The target, a DUF503 domain-containing protein from Natranaerovirga, possibly just one domain of it: MFVHYCNFSILIYDSFSLKDKRSVVKSIINKSKQKFNISISELNSLDIQNKADIGIACVGNTSIICEQTIQSFTTFVENNYNIDILRQDCQFAVLKS

The starting antibody Fv, numbered sequentially along each chain: VH: EVQLQQSGAELVRPGASVKLSCTASGFTITESFIHWVKQRPEQGLEWIGRIIVENVQTEYDPSFQGKATITADTSSNTAYLELSSLTSEDTAVYYCTRQRSFNFWAMKYWGQGTSVTVSS VL: DIQMTQSPASLSASVGETVTITCRASGNIGRYVAWYQQKQGKSPQLLVYNTKGLQDGVPSRFSGSGSGTQYSLKINSLQPEDFGSYYCQHLYILFGLTFGGGTKLEVK

The site combined a largely polar helical face, from Ser63 to Asn79, with strands carrying Phe2, His4 and residues from Asp84 to Val94. Antibody residues are marked heavy-chain or light-chain, and their partners belong to the target. Every structure and binding outcome here was predicted, and none was measured. Each step was compared with the reference, the best design up to then.

We began with heavy-chain Trp105→Tyr, in CDR-H3, which was predicted to strengthen binding. Tryptophan had rested against Gln71 and Gln88. Tyrosine gave up Gln88, kept Gln71 and hydrogen-bonded to Glu67, suggesting that a ring tipped with a hydroxyl suited this polar helix. It entered the reference.

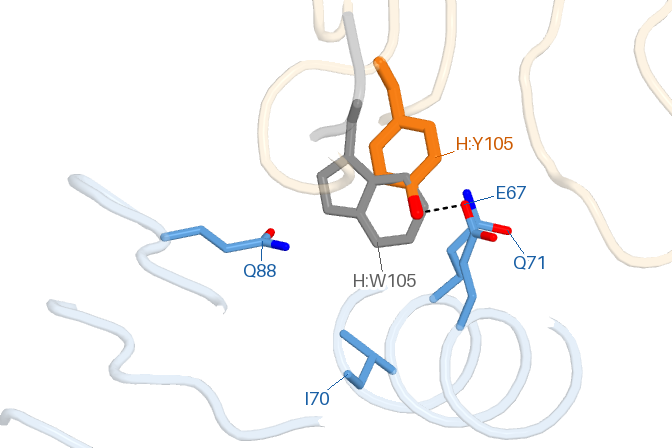
Heavy-chain Trp105→Tyr near Glu67, Gln71 and Gln88, with the old side chain gray, the new one orange and target residues blue. Each close-up shows one of several predicted models, with close polar atoms joined by dashes; only those that persist from model to model count as bonds in the text.

The next step combined heavy-chain Gln57→Glu and Phe102→Leu with light-chain Ile93→Val, and predicted binding was stronger. Glu57 left Phe2 and hydrogen-bonded to Thr62 and the backbone of Ser63 and Ile64. Leu102 kept phenylalanine's contacts with His4 and Phe92 and added Glu67 and Cys90, while Val93 preserved isoleucine's contacts. All three were kept, sharing the credit.

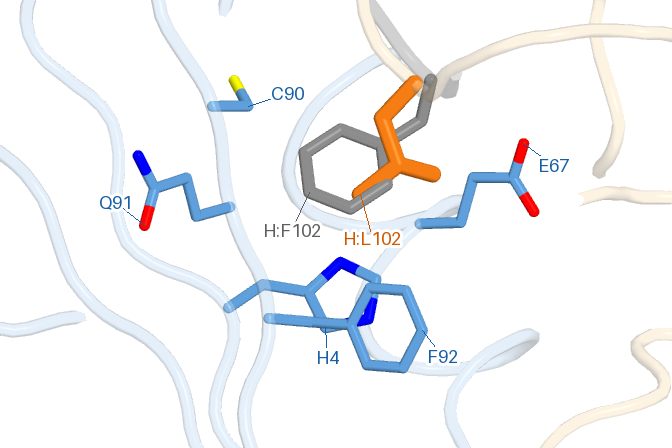
Heavy-chain Phe102→Leu among His4, Glu67, Cys90 and Phe92.

Heavy-chain Glu59→Ile, in CDR-H2, left predicted binding about the same. Both side chains lay against Ile64, so a more hydrophobic partner apparently added little. Glutamate stayed.

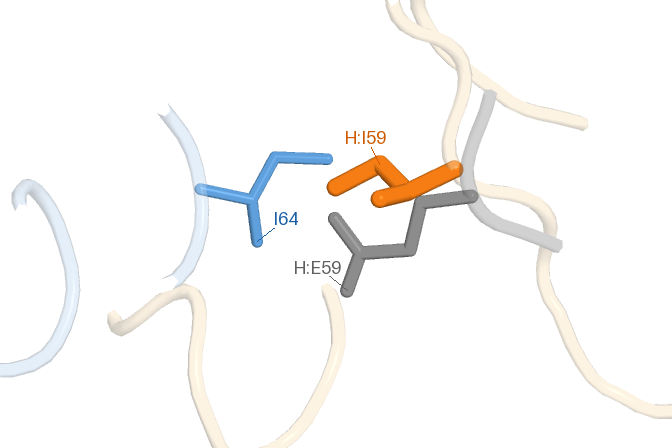
Heavy-chain Glu59→Ile beside Ile64.

Heavy-chain Tyr105→Gly was predicted to weaken binding sharply. Without a side chain, the position lost its hydrogen bond to Glu67 and its packing against Glu67 and Gln71. Glycine may also have loosened the loop. We kept tyrosine.

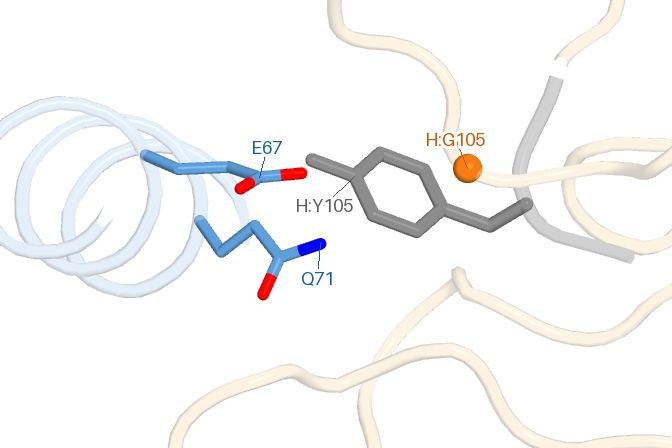
Heavy-chain Tyr105→Gly near Glu67 and Gln71.

Heavy-chain Ser32→Tyr, in CDR-H1, was predicted to be tolerated, without benefit. Neither residue made lasting contact with the target, and the reference stood.

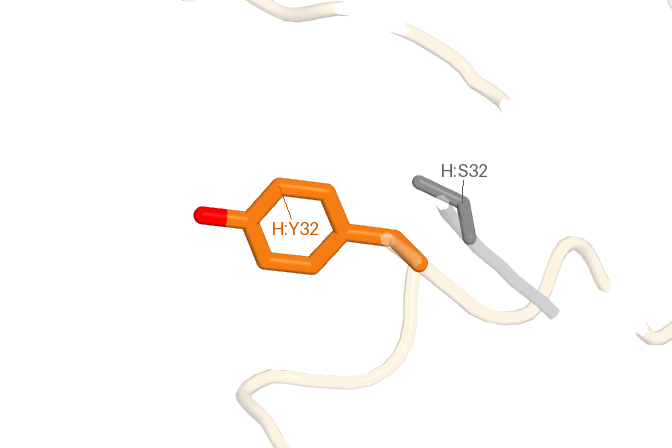
Heavy-chain Ser32→Tyr, with no target residue close enough to draw.

With heavy-chain Ile52→Met, Glu57→Leu and Tyr105→Gln plus light-chain Tyr92→Asn, predicted binding was far weaker. No reliable complex emerged, so the new contacts were unknown. Leucine could not supply Glu57's side-chain hydrogen bonds, and both rings that had met Gln71 were gone, but no single cause could be isolated. The set was dropped.

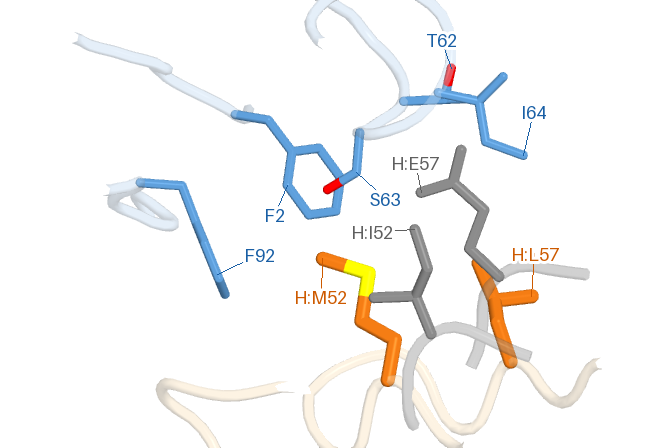
Heavy-chain Glu57→Leu and Ile52→Met near Phe2, Thr62, Ser63, Ile64 and Phe92.

Light-chain Val93→Lys, in CDR-L3, was predicted to be severely damaging. Valine had nestled against Glu67, Gln68 and Gln71, its backbone hydrogen-bonded to Gln71. The variant could not be placed with confidence. Despite the nearby glutamate, a long, charged side chain probably fitted poorly where compact isoleucine and valine had served. Valine remained.

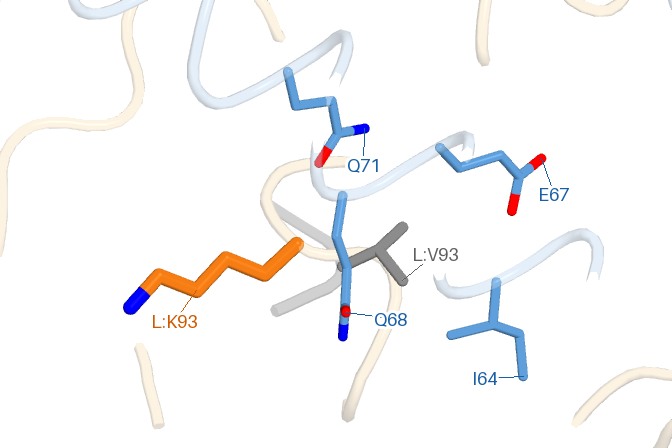
Light-chain Val93→Lys near Ile64, Glu67, Gln68 and Gln71.

Heavy-chain Asn55→Ala and Asn103→Thr, together with light-chain Tyr92→Leu and Leu94→Ser, were predicted to be advantageous. Thr103 retained asparagine's hydrogen bond to the Cys90 backbone and added one to Asp89. Ser94 hydrogen-bonded to Gln68, which leucine had only touched. Ala55 still met Phe2, and Leu92 still met Gln71, although tyrosine's bond to Ser72 was lost. Small hydroxyl groups may have suited these polar partners, though neither was tested alone. All four joined the reference.

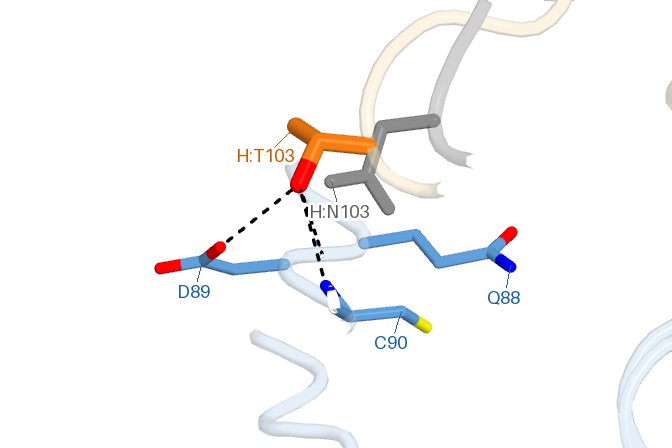
Heavy-chain Asn103→Thr near Gln88, Asp89 and Cys90.

Light-chain Arg31→Ile, Tyr32→Gln and Leu92→Ile were predicted to weaken binding greatly. Arg31 had formed a salt bridge with Glu78 and a hydrogen bond to the Ile85 backbone, which isoleucine's side chain could not do. Tyr32 had hydrogen-bonded to Thr74 and, like Leu92, leaned on Gln71. With no dependable structure to apportion the loss, all three were set aside.

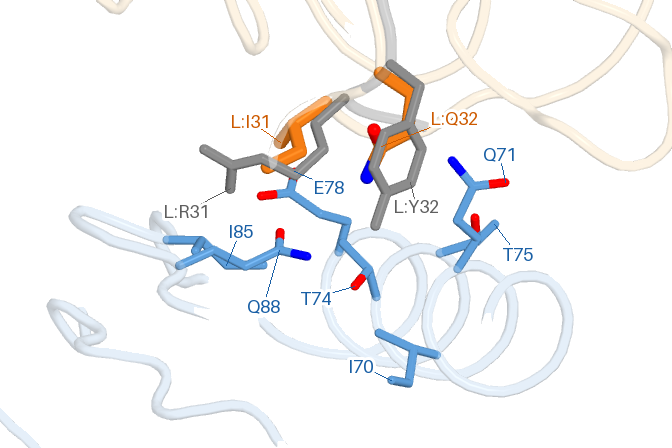
Light-chain Arg31→Ile and Tyr32→Gln near Gln71, Thr74, Glu78 and Ile85.

Next came heavy-chain Ala55→Gln and Glu57→Gly with light-chain Arg31→Lys and Tyr32→Asp, and predicted binding was much weaker. The binding geometry was unresolved. Lysine kept the charge facing Glu78, but this group removed Glu57's side chain from the start of the helix and Tyr32's ring from Gln71, so lysine itself could not be judged. None was kept.

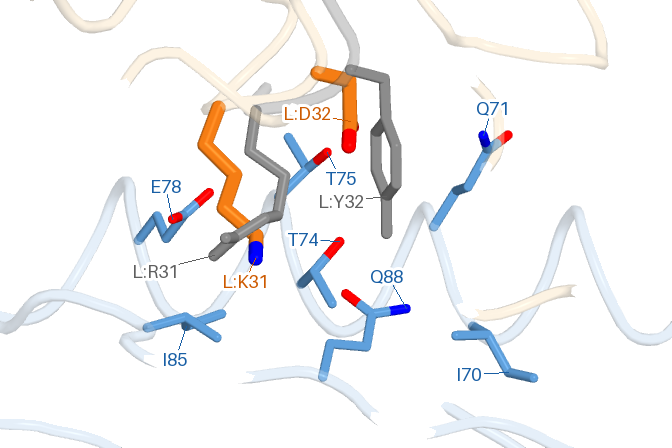
Light-chain Arg31→Lys and Tyr32→Asp near Gln71, Thr74, Glu78 and Ile85.

Heavy-chain Ala55→Glu, Glu57→Phe and Tyr105→Ile with light-chain Tyr32→Lys were predicted to be highly damaging. Again there was no trustworthy complex. The side chains that had hydrogen-bonded to Glu67, Thr74 and the Ser63–Ile64 backbone were all replaced, a plausible but unproven explanation. The reference held.

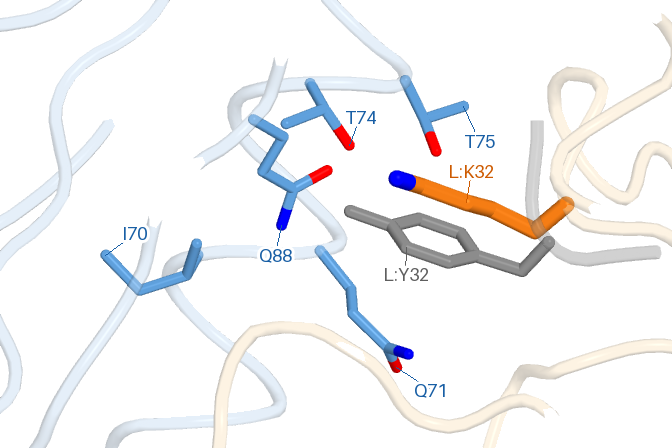
Light-chain Tyr32→Lys near Gln71 and Thr74, with the variant laid onto the earlier design's pose.

For heavy-chain Ala55→Ser, Thr103→Asp and Tyr105→Phe with light-chain Tyr32→His, predicted binding was far weaker. Ser55 still touched Phe2. Phe105 and His32 both stayed against Gln71, but lost their hydrogen bonds to Glu67 and Thr74, respectively. Asp103 lost steady contact, perhaps repelled by Asp89, and heavy-chain Leu102 shed much of its packing. Keeping the rings did not rescue this combination, and it was discarded.

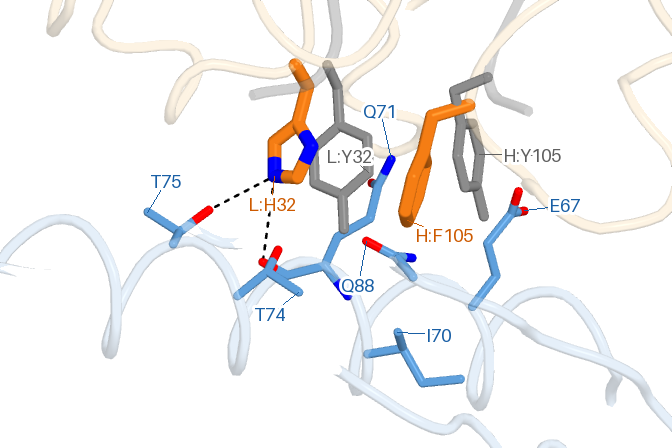
Light-chain Tyr32→His and heavy-chain Tyr105→Phe near Glu67, Gln71 and Thr74.

Light-chain Arg31→Tyr, on its own, was predicted to weaken binding substantially. Tyrosine still touched Glu78, but the salt bridge and the hydrogen bond to the Ile85 backbone disappeared. That pointed to arginine's charge and hydrogen-bond donors as the useful features, and arginine stayed.

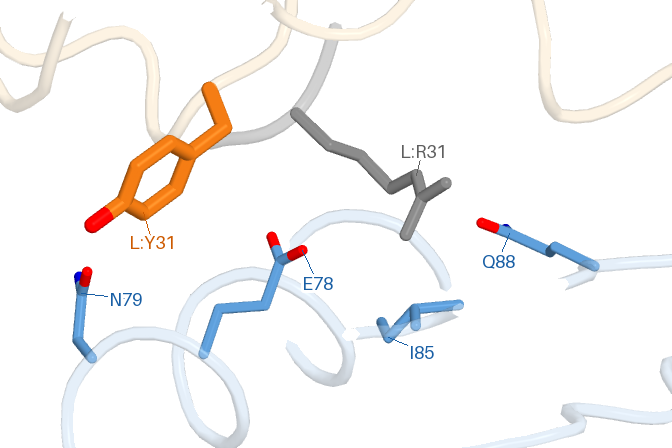
Light-chain Arg31→Tyr near Glu78, Ile85 and Gln88.

Heavy-chain Ala55→Asp with light-chain Tyr32→Phe, Leu92→Ile and Ser94→Pro was predicted to be very damaging. The hydroxyls that had bonded to Thr74 and Gln68 were removed, and a charge was introduced where alanine had met Phe2. Any of these might have mattered, but the model was too uncertain to show new contacts. We left the reference unchanged.

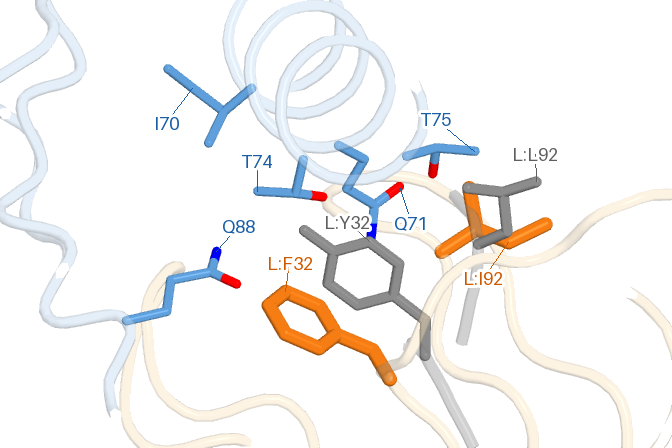
Light-chain Tyr32→Phe and Leu92→Ile near Gln71 and Thr74, with the variant laid onto the earlier design's pose.

Pairing heavy-chain Ile52→Asn with light-chain Asn28→Arg was predicted to strengthen binding. Asn52 kept isoleucine's contact with Phe92 and exchanged packing against Ile64 for a hydrogen bond to Ser63. At position 28, asparagine had only grazed Thr75 and Asn79, whereas the longer arginine hydrogen-bonded to Asn79. Each thus added a polar link at one end of the helix, and both were carried forward.

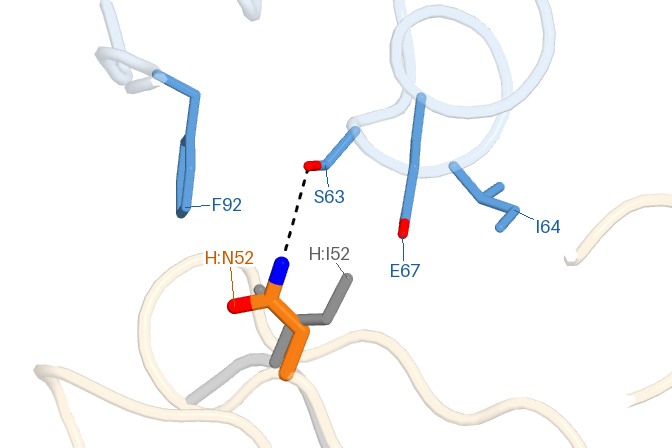
Heavy-chain Ile52→Asn near Ser63, Ile64 and Phe92.

After heavy-chain Ser101→Ile, predicted binding was weaker. Isoleucine reached Phe92, where serine had made no steady contact, but heavy-chain Thr103 lost its packing against Asp89. The extra bulk may have disturbed CDR-H3, so serine was retained.

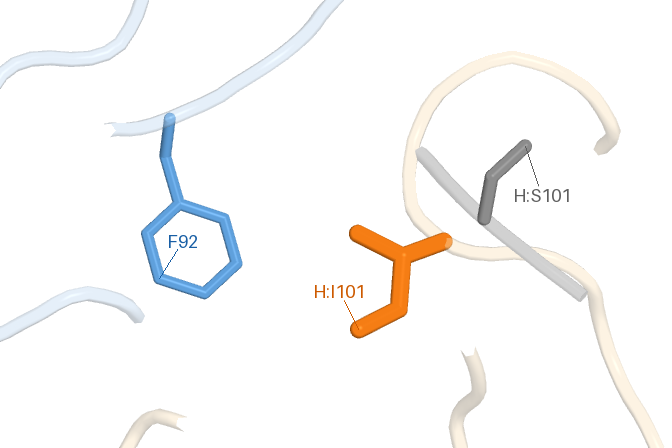
Heavy-chain Ser101→Ile beside Phe92.

Light-chain Arg28→Tyr was predicted to be tolerated, with little change in binding. Tyrosine lay against Asn79 without arginine's hydrogen bond, which suggested that this bond was dispensable. Arginine remained in the reference.

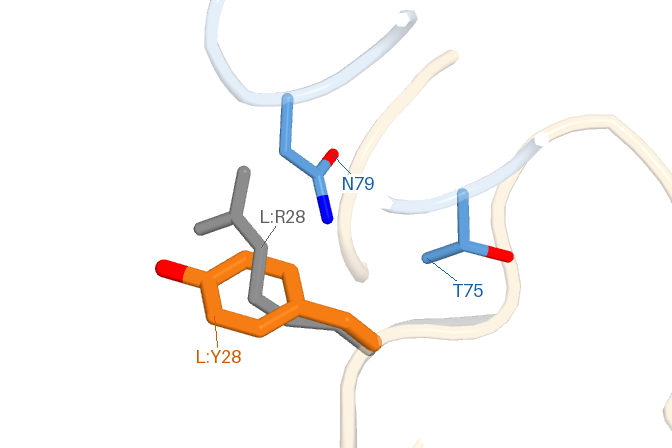
Light-chain Arg28→Tyr near Thr75 and Asn79.

The best design overall carried heavy-chain Ile52→Asn, Asn55→Ala, Gln57→Glu, Phe102→Leu, Asn103→Thr and Trp105→Tyr, and light-chain Asn28→Arg, Tyr92→Leu, Ile93→Val and Leu94→Ser. Its interface was modelled with confidence, and its predicted binding was far stronger than at the start.

Its sequence: VH: EVQLQQSGAELVRPGASVKLSCTASGFTITESFIHWVKQRPEQGLEWIGRINVEAVETEYDPSFQGKATITADTSSNTAYLELSSLTSEDTAVYYCTRQRSLTFYAMKYWGQGTSVTVSS VL: DIQMTQSPASLSASVGETVTITCRASGRIGRYVAWYQQKQGKSPQLLVYNTKGLQDGVPSRFSGSGSGTQYSLKINSLQPEDFGSYYCQHLLVSFGLTFGGGTKLEVK

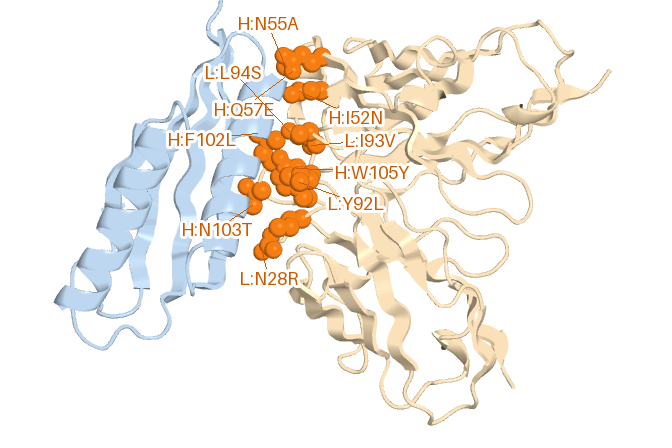
The whole final complex, with the target pale blue, the antibody pale orange and side chains that differ from the start as orange spheres.

So what did this target want? The predictions most clearly favored tyrosine at heavy-chain 105, bonding to Glu67 and covering Gln71; arginine at light-chain 31, reaching Glu78 and the Ile85 backbone; and a compact hydrophobic residue at light-chain 93, against the helix.

On evidence from grouped mutations only, they favored heavy-chain Asn52 and Glu57 as hydrogen-bonding partners for the start of the helix, Leu102 between helix and strands, Thr103 beside Asp89 and Cys90, and light-chain Tyr32 bonding to Thr74. The salt bridges from heavy-chain Arg50 to Glu67 and light-chain Lys52 to Asp84 were present at both start and finish, but never tested. Heavy-chain 32 and 59 and light-chain 28 each accepted an alternative.

The predictions argued against stripping the side chain from heavy-chain 105, losing the charge at light-chain 31, putting lysine at light-chain 93 or adding bulk at heavy-chain 101. Overall, they favored modestly sized packing residues surrounded by well-placed hydrogen bonds and salt bridges.